# Side-chain replacements in a minibinder against Post-GPI attachment to proteins factor 3

The surface covered by the binder was a largely helical face of Post-GPI attachment to proteins factor 3 from Oomycota, where aliphatic and aromatic side chains lay alongside several basic ones. The binder, 63 residues long, met it with two helices and both terminal loops. All structures and outcomes described here were computed, and none rests on a binding measurement.

Target sequence: MKRTTTTTRATPHAGGSTADNEMHPILPPQYSARLFRSSFTTSLSVAMASYHRLWLCAALALMVLATSLNYWRHPVRGWRRNVDMAAVFMGMSHHIYYSSYVTDRTYQAFYLLLVAKTMYCYSRARKAHCKNTSSAWHCTMHIIGNIANMLLYTGLGGAV

Starting binder: MPPFHGPFGKAIKALLALPLKYFKGTFMSQKKLDEFNKNNPNPDSPEDKEKLKELEEDMEFTF

Predicted starting complex, target first:
């Protein structure tokens, strides 16, 4: 007597796995579109860093611009989120460190204040109770952070 | 020569810790969701569905 070979179906993946090619965005499109558009303010950082011939700053800002647009166009979990986070981590750490070379104390103080304000906006976005308020804080974070970058580049470029 | 001397230097050092703190917190949100999905491949109770919704909403926080 011989056992019939059992056809083994692929084990069902995590619940909702039937949506593999339809992974759901973490944020509904009306809110993620706001963040996609506000990410374009990083193009001002790229332009200003390039104007001051701060090429590493320009490259890091460009990397953040690219990874942020790539994420917010369809914000699902996965590698696109991870590379955006990594790019921002590298860019922020580099810029905060290099603010120590700004000799004009006024530029340095306002830059550090705007960095603190940027992080405050991020914290408020995380604590907000509705997506409309959360995305508004998040857009503000994008705008303030890039204003801070432009202040930094002007301070670094004007150290003559 | 030391870039971290004085009150501005102290401020810069304190602010350098923030990207790391928020990167770790944001990465942990994804790790928590992945662990939930591993342990709950087909959530069908109201409690598990609400937990899944909370974890997915926490994932929206990146820079």
């Amino acid at each position: 007597m011989k056992r019939t070979t059992t056809t083994t179906r692929a084990t069902p993946h995590a619940g909702g796995s039937t949506a593999d090619n339809e992974m759901h965005p973490i944020l509904p499109p009306q809110y993620s579109a706001r963040l996609f558009r506000s990410s374009f303010t990083t193009s001002l950082s790229v332009a200003m860093a390039s104007y001051h011939r701060l090429w590493l700053c320009a490259a890091l800002a460009l990397m953040v611009l690219a990874t942020s647009l790539n994420y917010w166009r369809h914000p699902v979990r996965g590698w696109r989120r991870n590379v955006d986070m990594a790019a921002v981590f590298m860019g922020m750490s580099h810029h905060i460190y290099y603010s120590s070379y700004v000799t004009d104390r006024t530029y340095q103080a306002f830059y550090l204040l705007l960095v603190a304000k940027t992080m405050y906006c991020y914290s408020r976005a995380r604590k907000a109770h509705c997506k409309n308020t959360s995305s508004a804080w998040h857009c503000t974070m994008h705008i303030i952070g890039n204003i801070a970058n432009m202040l930094l580049y002007t301070g670094l470029g004007g150290a003559v | 020569m030391p870039p971290f001397h004085g009150p501005f230097g102290k401020a810069i050092k304190a602010l350098l810790a923030l990207p790391l703190k928020y990167f770790k917190g944001t990465f942990m949100s994804q790790k928590k969701l992945d662990e939930f999905n591993k342990n709950n491949p087909n959530p069908d109770s109201p409690e598990d569905k609400e937990k899944l919704k909370e974890l997915e909403e926490d994932m929206e926080f990146t820079f």

Each step altered the parent, meaning the best design up to that point, and was compared with it. Residues belong to the binder unless identified as the target's.

## 1. L16I/T26Q

In the first helix, L16 rested against target S93, I96 and Y97, while T26 touched target M85 and hydrogen-bonded to target Y122 and, through its backbone, to target R81. The double replacement ranked worse and was dropped. It could not be placed reliably on the target, so neither the branching of isoleucine nor the length of glutamine could be singled out.

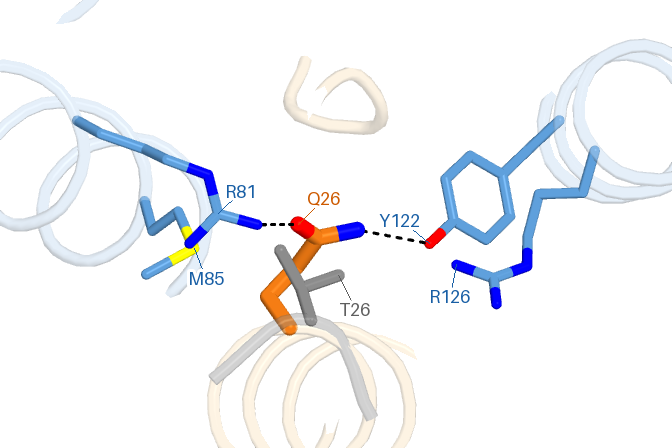
T26Q, with the old side chain in gray, the new one in orange, and target R81, M85, Y122 and R126 in blue. Throughout, dashed lines are the polar contacts of just the one model drawn; only those that persist from model to model count as bonds in the text.

## 2. G25E

G25, also in the first helix, had no consistent contact with the target. Glutamate was predicted to improve binding, and this variant became the parent. E25 only grazed target Y122 and R126, and hydrogen bonds from Y22, T26 and F61 were lost. The gain may have come from placing an acid near an arginine, or from glutamate's greater preference for helices.

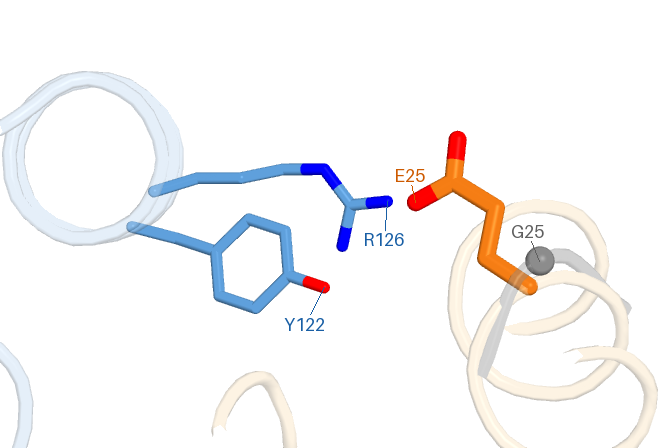
G25E with target Y122 and R126.

## 3. E60A

E60, in the second helix, lay against target I26 and L27 and formed a salt bridge with target K131. Predicted affinity was essentially unchanged with alanine, and the parent was kept. A60 retained only the contact with target I26, suggesting that the salt bridge contributed little overall, as is common for ion pairs exposed to water.

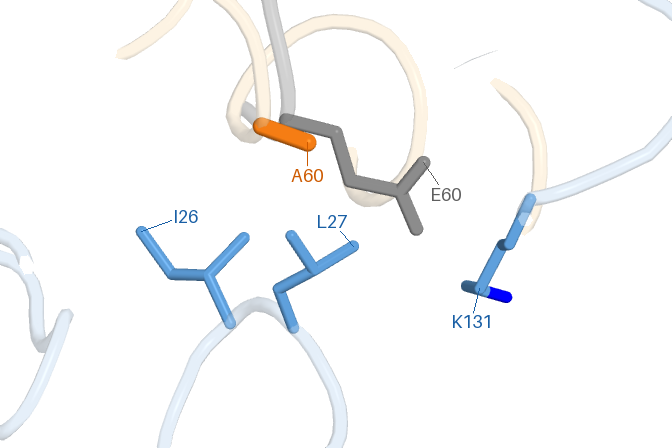
E60A with target I26, L27 and K131.

## 4. F27H/L52R

F27 in the first helix brushed target M85, and L52 in the second had no regular target partner. The variant ranked far worse and was discarded. No dependable model of the complex emerged. Because both hydrophobic residues had so little target contact, polar replacements may have disturbed the binder's own packing, although their effects were not separated.

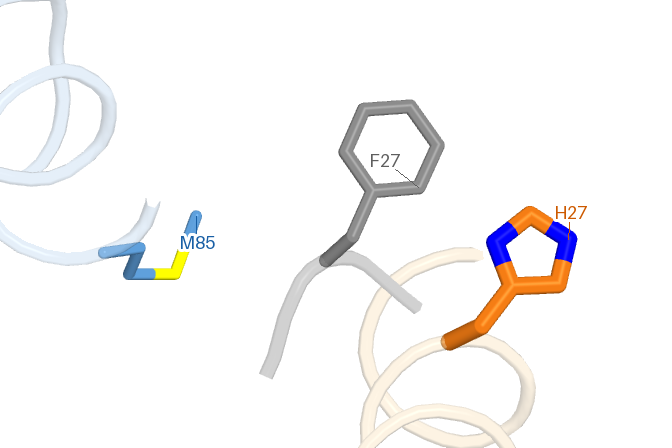
F27H with target M85, the variant superimposed on the parent's pose.

## 5. E60D

This step shortened E60, the neighbor of target I26, L27 and K131, while preserving its charge. Predicted affinity fell, and glutamate was retained. D60 lost those partners and only skimmed target R81, which also lost its hydrogen bond with binder S29. Since alanine had been tolerated, the missing salt bridge was an unlikely cause; aspartate's poor fit in helices, or its charge close to the backbone, seemed more plausible.

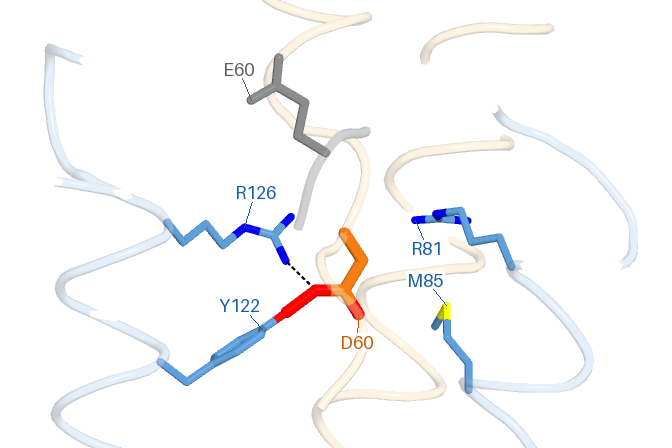
E60D with target R81, M85, Y122 and R126, the parent superimposed on the new pose.

## 6. L15I/L16A

These adjacent leucines of the first helix covered target L112 and V115 (L15) and target S93, I96 and Y97 (L16). Replacing both was predicted to impair binding, so the parent stood. I15 kept its partners and added target A116, whereas A16 scarcely reached target I96, and F4 and F8 lost contacts. The smaller side chain at position 16 was the likelier cause, though it was not tested alone.

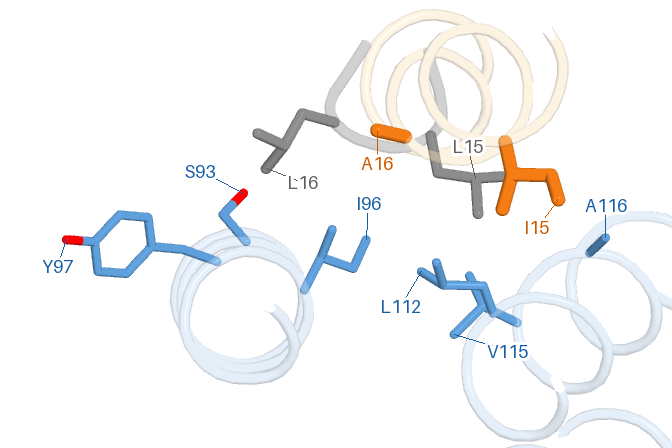
L15I/L16A with target S93, I96, Y97, L112, V115 and A116.

## 7. L52I/F63M

L52 had no lasting target contact, while the terminal F63 sat against target V88, M92 and M141, with a backbone hydrogen bond to target W72. The variant ranked about level with the parent and was not adopted. M63 lost the hydrogen bond but kept the packing and added target T118 and M119. Both positions appeared to accept another hydrophobic side chain.

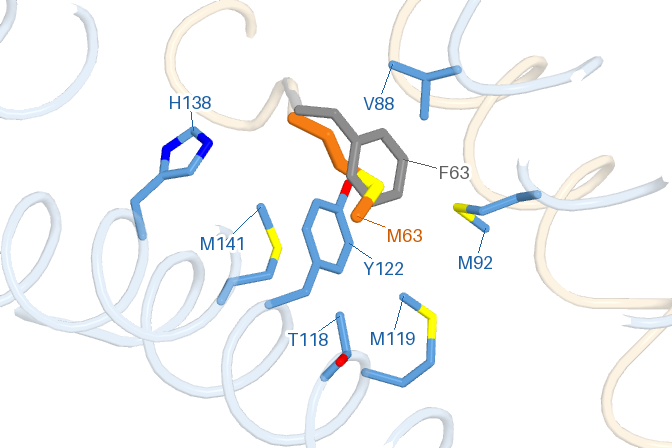
F63M with target V88, M92, T118, M119, Y122, H138 and M141.

## 8. F8D/Y22N

Along the first helix, F8 lay on target R105, Q108 and A109, and Y22 on target M119 and Y122. Predicted affinity fell sharply, and both aromatic residues were kept. The variant had no reliable binding geometry. Short polar side chains probably could not cover the surface that the rings had buried, but the share of each replacement remained unknown.

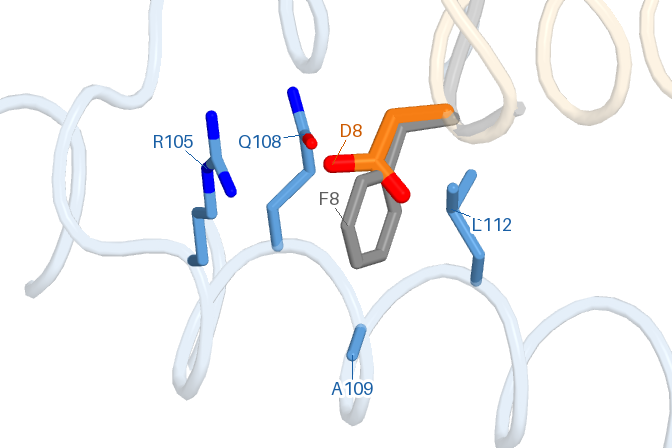
F8D with target R105, Q108, A109 and L112.

## 9. T26G

In the parent, T26 touched target M85 and made a backbone hydrogen bond to target R81. Glycine was predicted to improve binding greatly and was carried forward alongside E25. The backbone bond survived, and new contacts appeared farther away: M1 with target Y101, F8 with target L112, and L15 with target M119. Glycine usually destabilizes a helix, but removing the side chain may have let this one settle closer to the target. That reading was also compatible with the result for the variant carrying Q26.

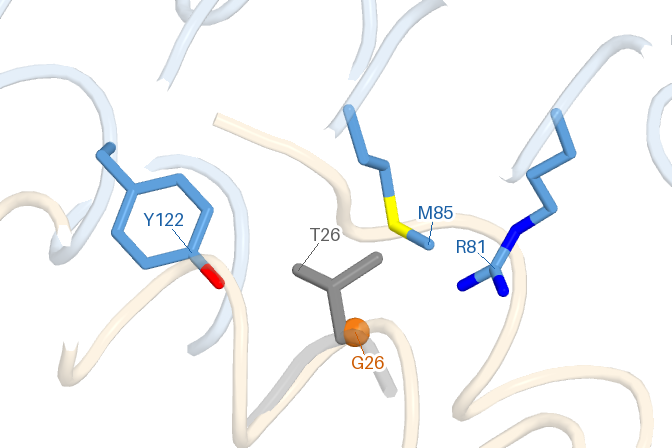
T26G with target R81, M85 and Y122.

## 10. F8Q/N42E

F8 now contacted target Q108, A109 and L112, while N42, in the loop between the helices, had no consistent target partner. The pair ranked far worse and was set aside. Its placement on the target was uncertain. This second large loss involving F8 suggested a need for the ring, although each had included another replacement.

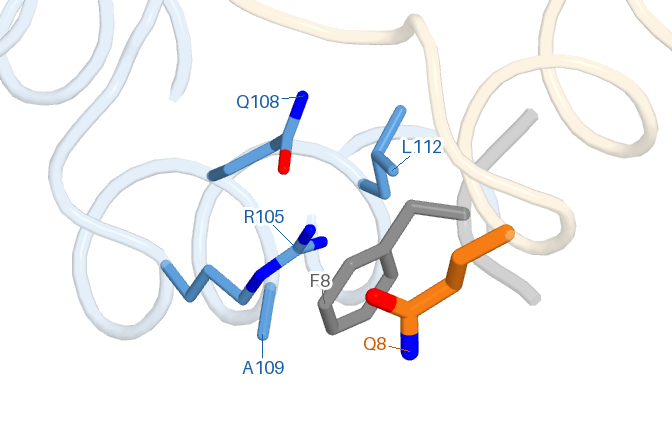
F8Q with target R105, Q108, A109 and L112, the variant superimposed on the parent's pose.

## 11. P43E

P43 belonged to the same connecting loop and likewise made no regular target contact. Glutamate was predicted to impair binding severely, leaving the parent in place. No trustworthy pose was obtained, and interface contacts did not explain the loss. Proline's restricted backbone may have helped to orient the two helices.

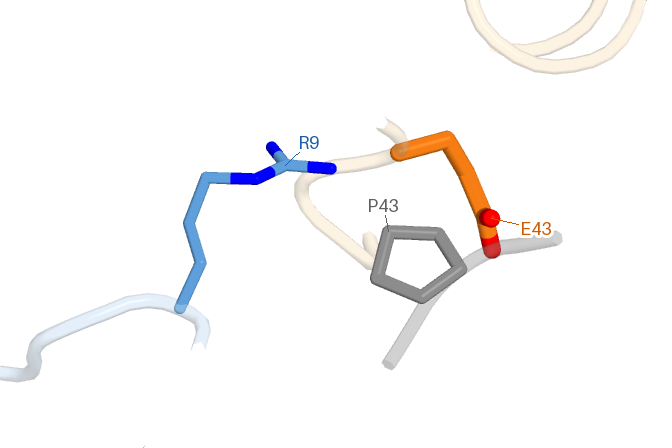
P43E with target R9, the variant superimposed on the parent's pose.

## 12. F61D

F61, in the C-terminal loop, leaned on target A125 and R126. With aspartate, predicted affinity fell steeply, and the replacement was rejected. The complex could not be modelled with confidence. An acid might seem suited to a neighboring arginine, but arginine also offers flat and aliphatic surfaces, which the ring probably used.

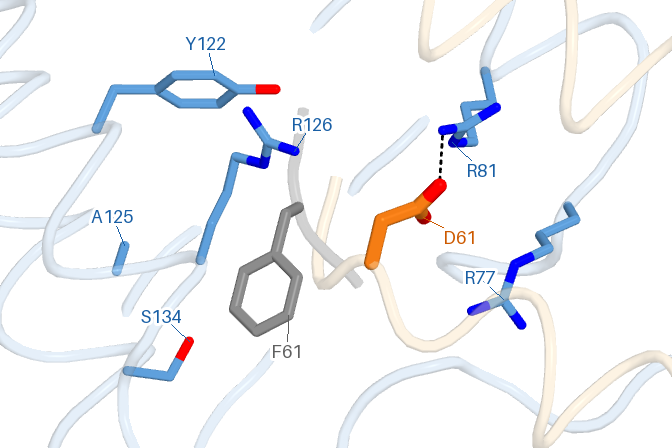
F61D with target R77, R81, Y122, A125, R126 and S134.

## 13. Q30E

From the first helix, Q30 touched target R77 and hydrogen-bonded to the target's R81, N82 and G78 backbone. Glutamate made no appreciable difference to predicted binding, so glutamine stayed. E30 formed salt bridges with target R77 and R81, apparently exchanging one polar network for another of similar value.

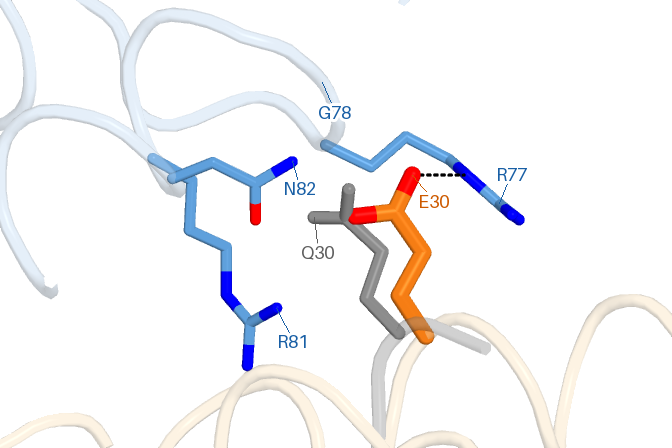
Q30E with target R77, G78, R81 and N82.

## 14. M59D

M59, in the second helix, nestled against target I26, R77 and R81, and its backbone hydrogen-bonded to the last of these. The aspartate variant ranked far worse and was not retained. D59 made only glancing contact with target I26 and R81, and the distant contacts gained in step 9 disappeared. Complementary charge seemed unable to substitute for methionine's reach and nonpolar surface.

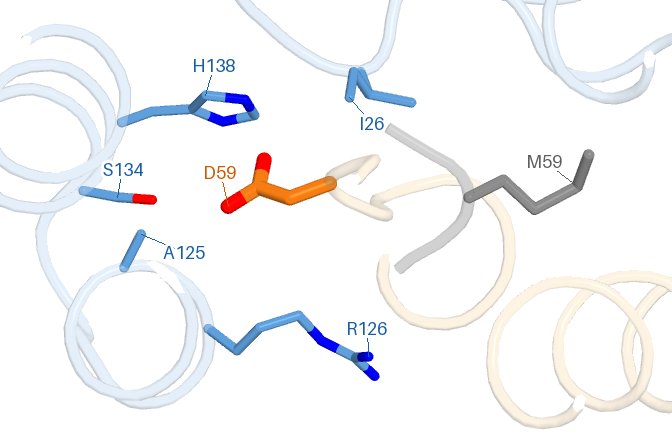
M59D with target I26, A125, R126, S134 and H138, the parent superimposed on the new pose.

## 15. M59Q

The same methionine, lying against target I26, R77 and R81, was next exchanged for a neutral polar residue of similar length. Predicted affinity fell, though less than with aspartate, and M59 remained. Q59 still touched target I26 and hydrogen-bonded to target R81, but no longer packed against either arginine. Length thus appeared to meet only part of the requirement, with hydrophobicity also mattering.

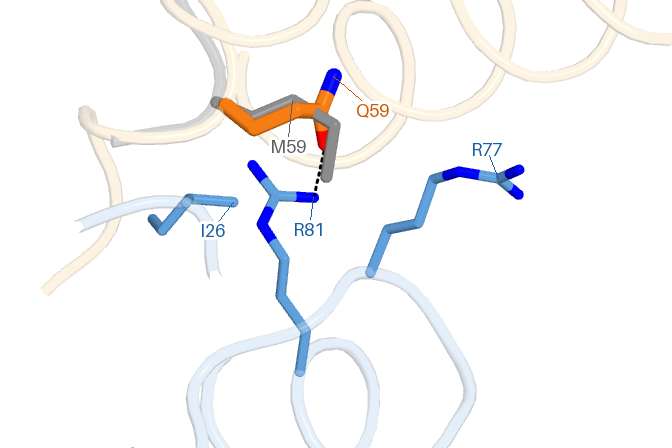
M59Q with target I26, R77 and R81.

## 16. P19Q/N37L

Within the first helix, P19 contacted target F89, M92 and I96, whereas N37 had no persistent target partner. The variant ranked better and became the parent. Q19 lay against target F89 and M119 and hydrogen-bonded to target S93, L37 reached target R77, and F23 gained target V88 and M92. Both the new contacts and the removal of a proline from mid-helix could have helped, and neither replacement could be credited alone.

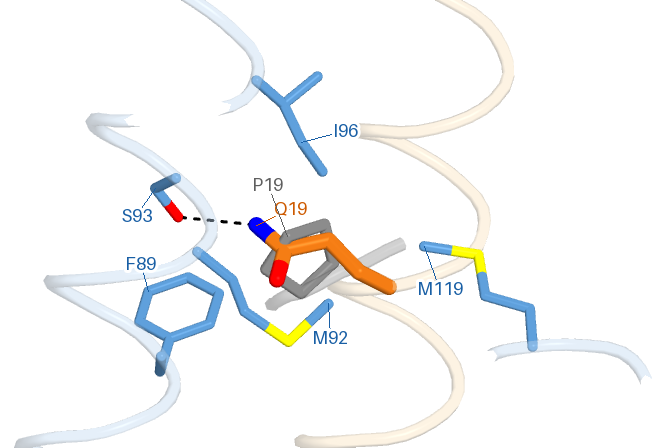
P19Q with target F89, M92, S93, I96 and M119.

## 17. M59A/F61K

M59 still adjoined target I26, R77 and R81, and F61 covered target Y122, A125 and R126. Together the replacements were predicted to impair binding and were not carried forward. A59 kept only the backbone hydrogen bond to target R81, and K61 made marginal contact with target R126. Lost nonpolar packing was the probable cause, consistent with the earlier replacements at both positions.

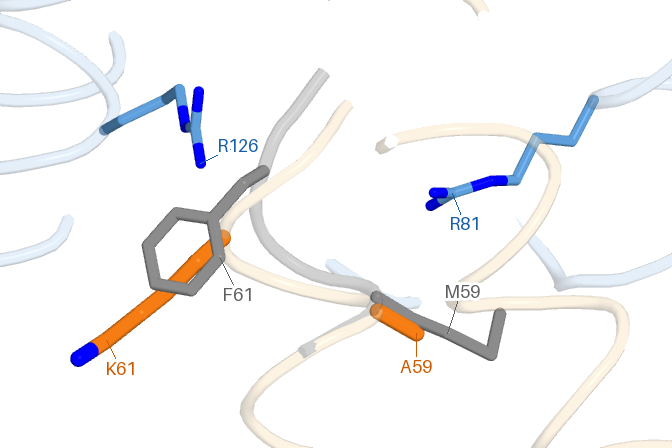
M59A/F61K with target R81 and R126, the parent superimposed on the new pose.

## The resulting design and the target's preferences

The best design was that of step 16, which carried P19Q/G25E/T26G/N37L, ranked far better than the start and had a confidently predicted interface.

Final binder: MPPFHGPFGKAIKALLALQLKYFKEGFMSQKKLDEFLKNNPNPDSPEDKEKLKELEEDMEFTF

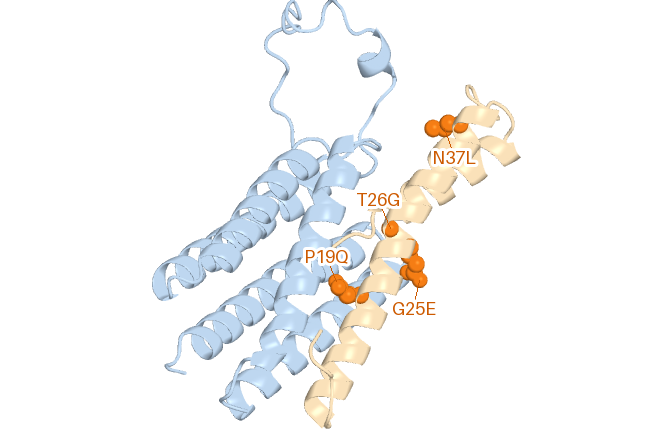
The final complex, with the target in pale blue, the binder in pale orange and the side chains that differ from the start as orange spheres.

The predictions favored a long, mostly hydrophobic face on the first helix. F8, I12, L15, L16, Y22 and F23 covered the target helices bearing F89, I96, L112 and M119, and paired replacements pointed to keeping rings at 8, 22 and 27 and leucine at 16. The clearest single gain came from glycine at 26. Glutamate was favored at 25, as was glutamine at 19 together with leucine at 37.

Near the C terminus, the predictions favored a long nonpolar side chain at 59 and an aromatic one at 61, even beside target R77, R81 and R126, while position 63 appeared to accept phenylalanine or methionine. Salt bridges from positions 30 and 60 brought little predicted advantage. The replacements to avoid were aspartate at 59, 60 or 61, glutamate in place of P43 and, less certainly, a charge at 52. These last two positions had no regular target contact and may instead have maintained the binder's shape.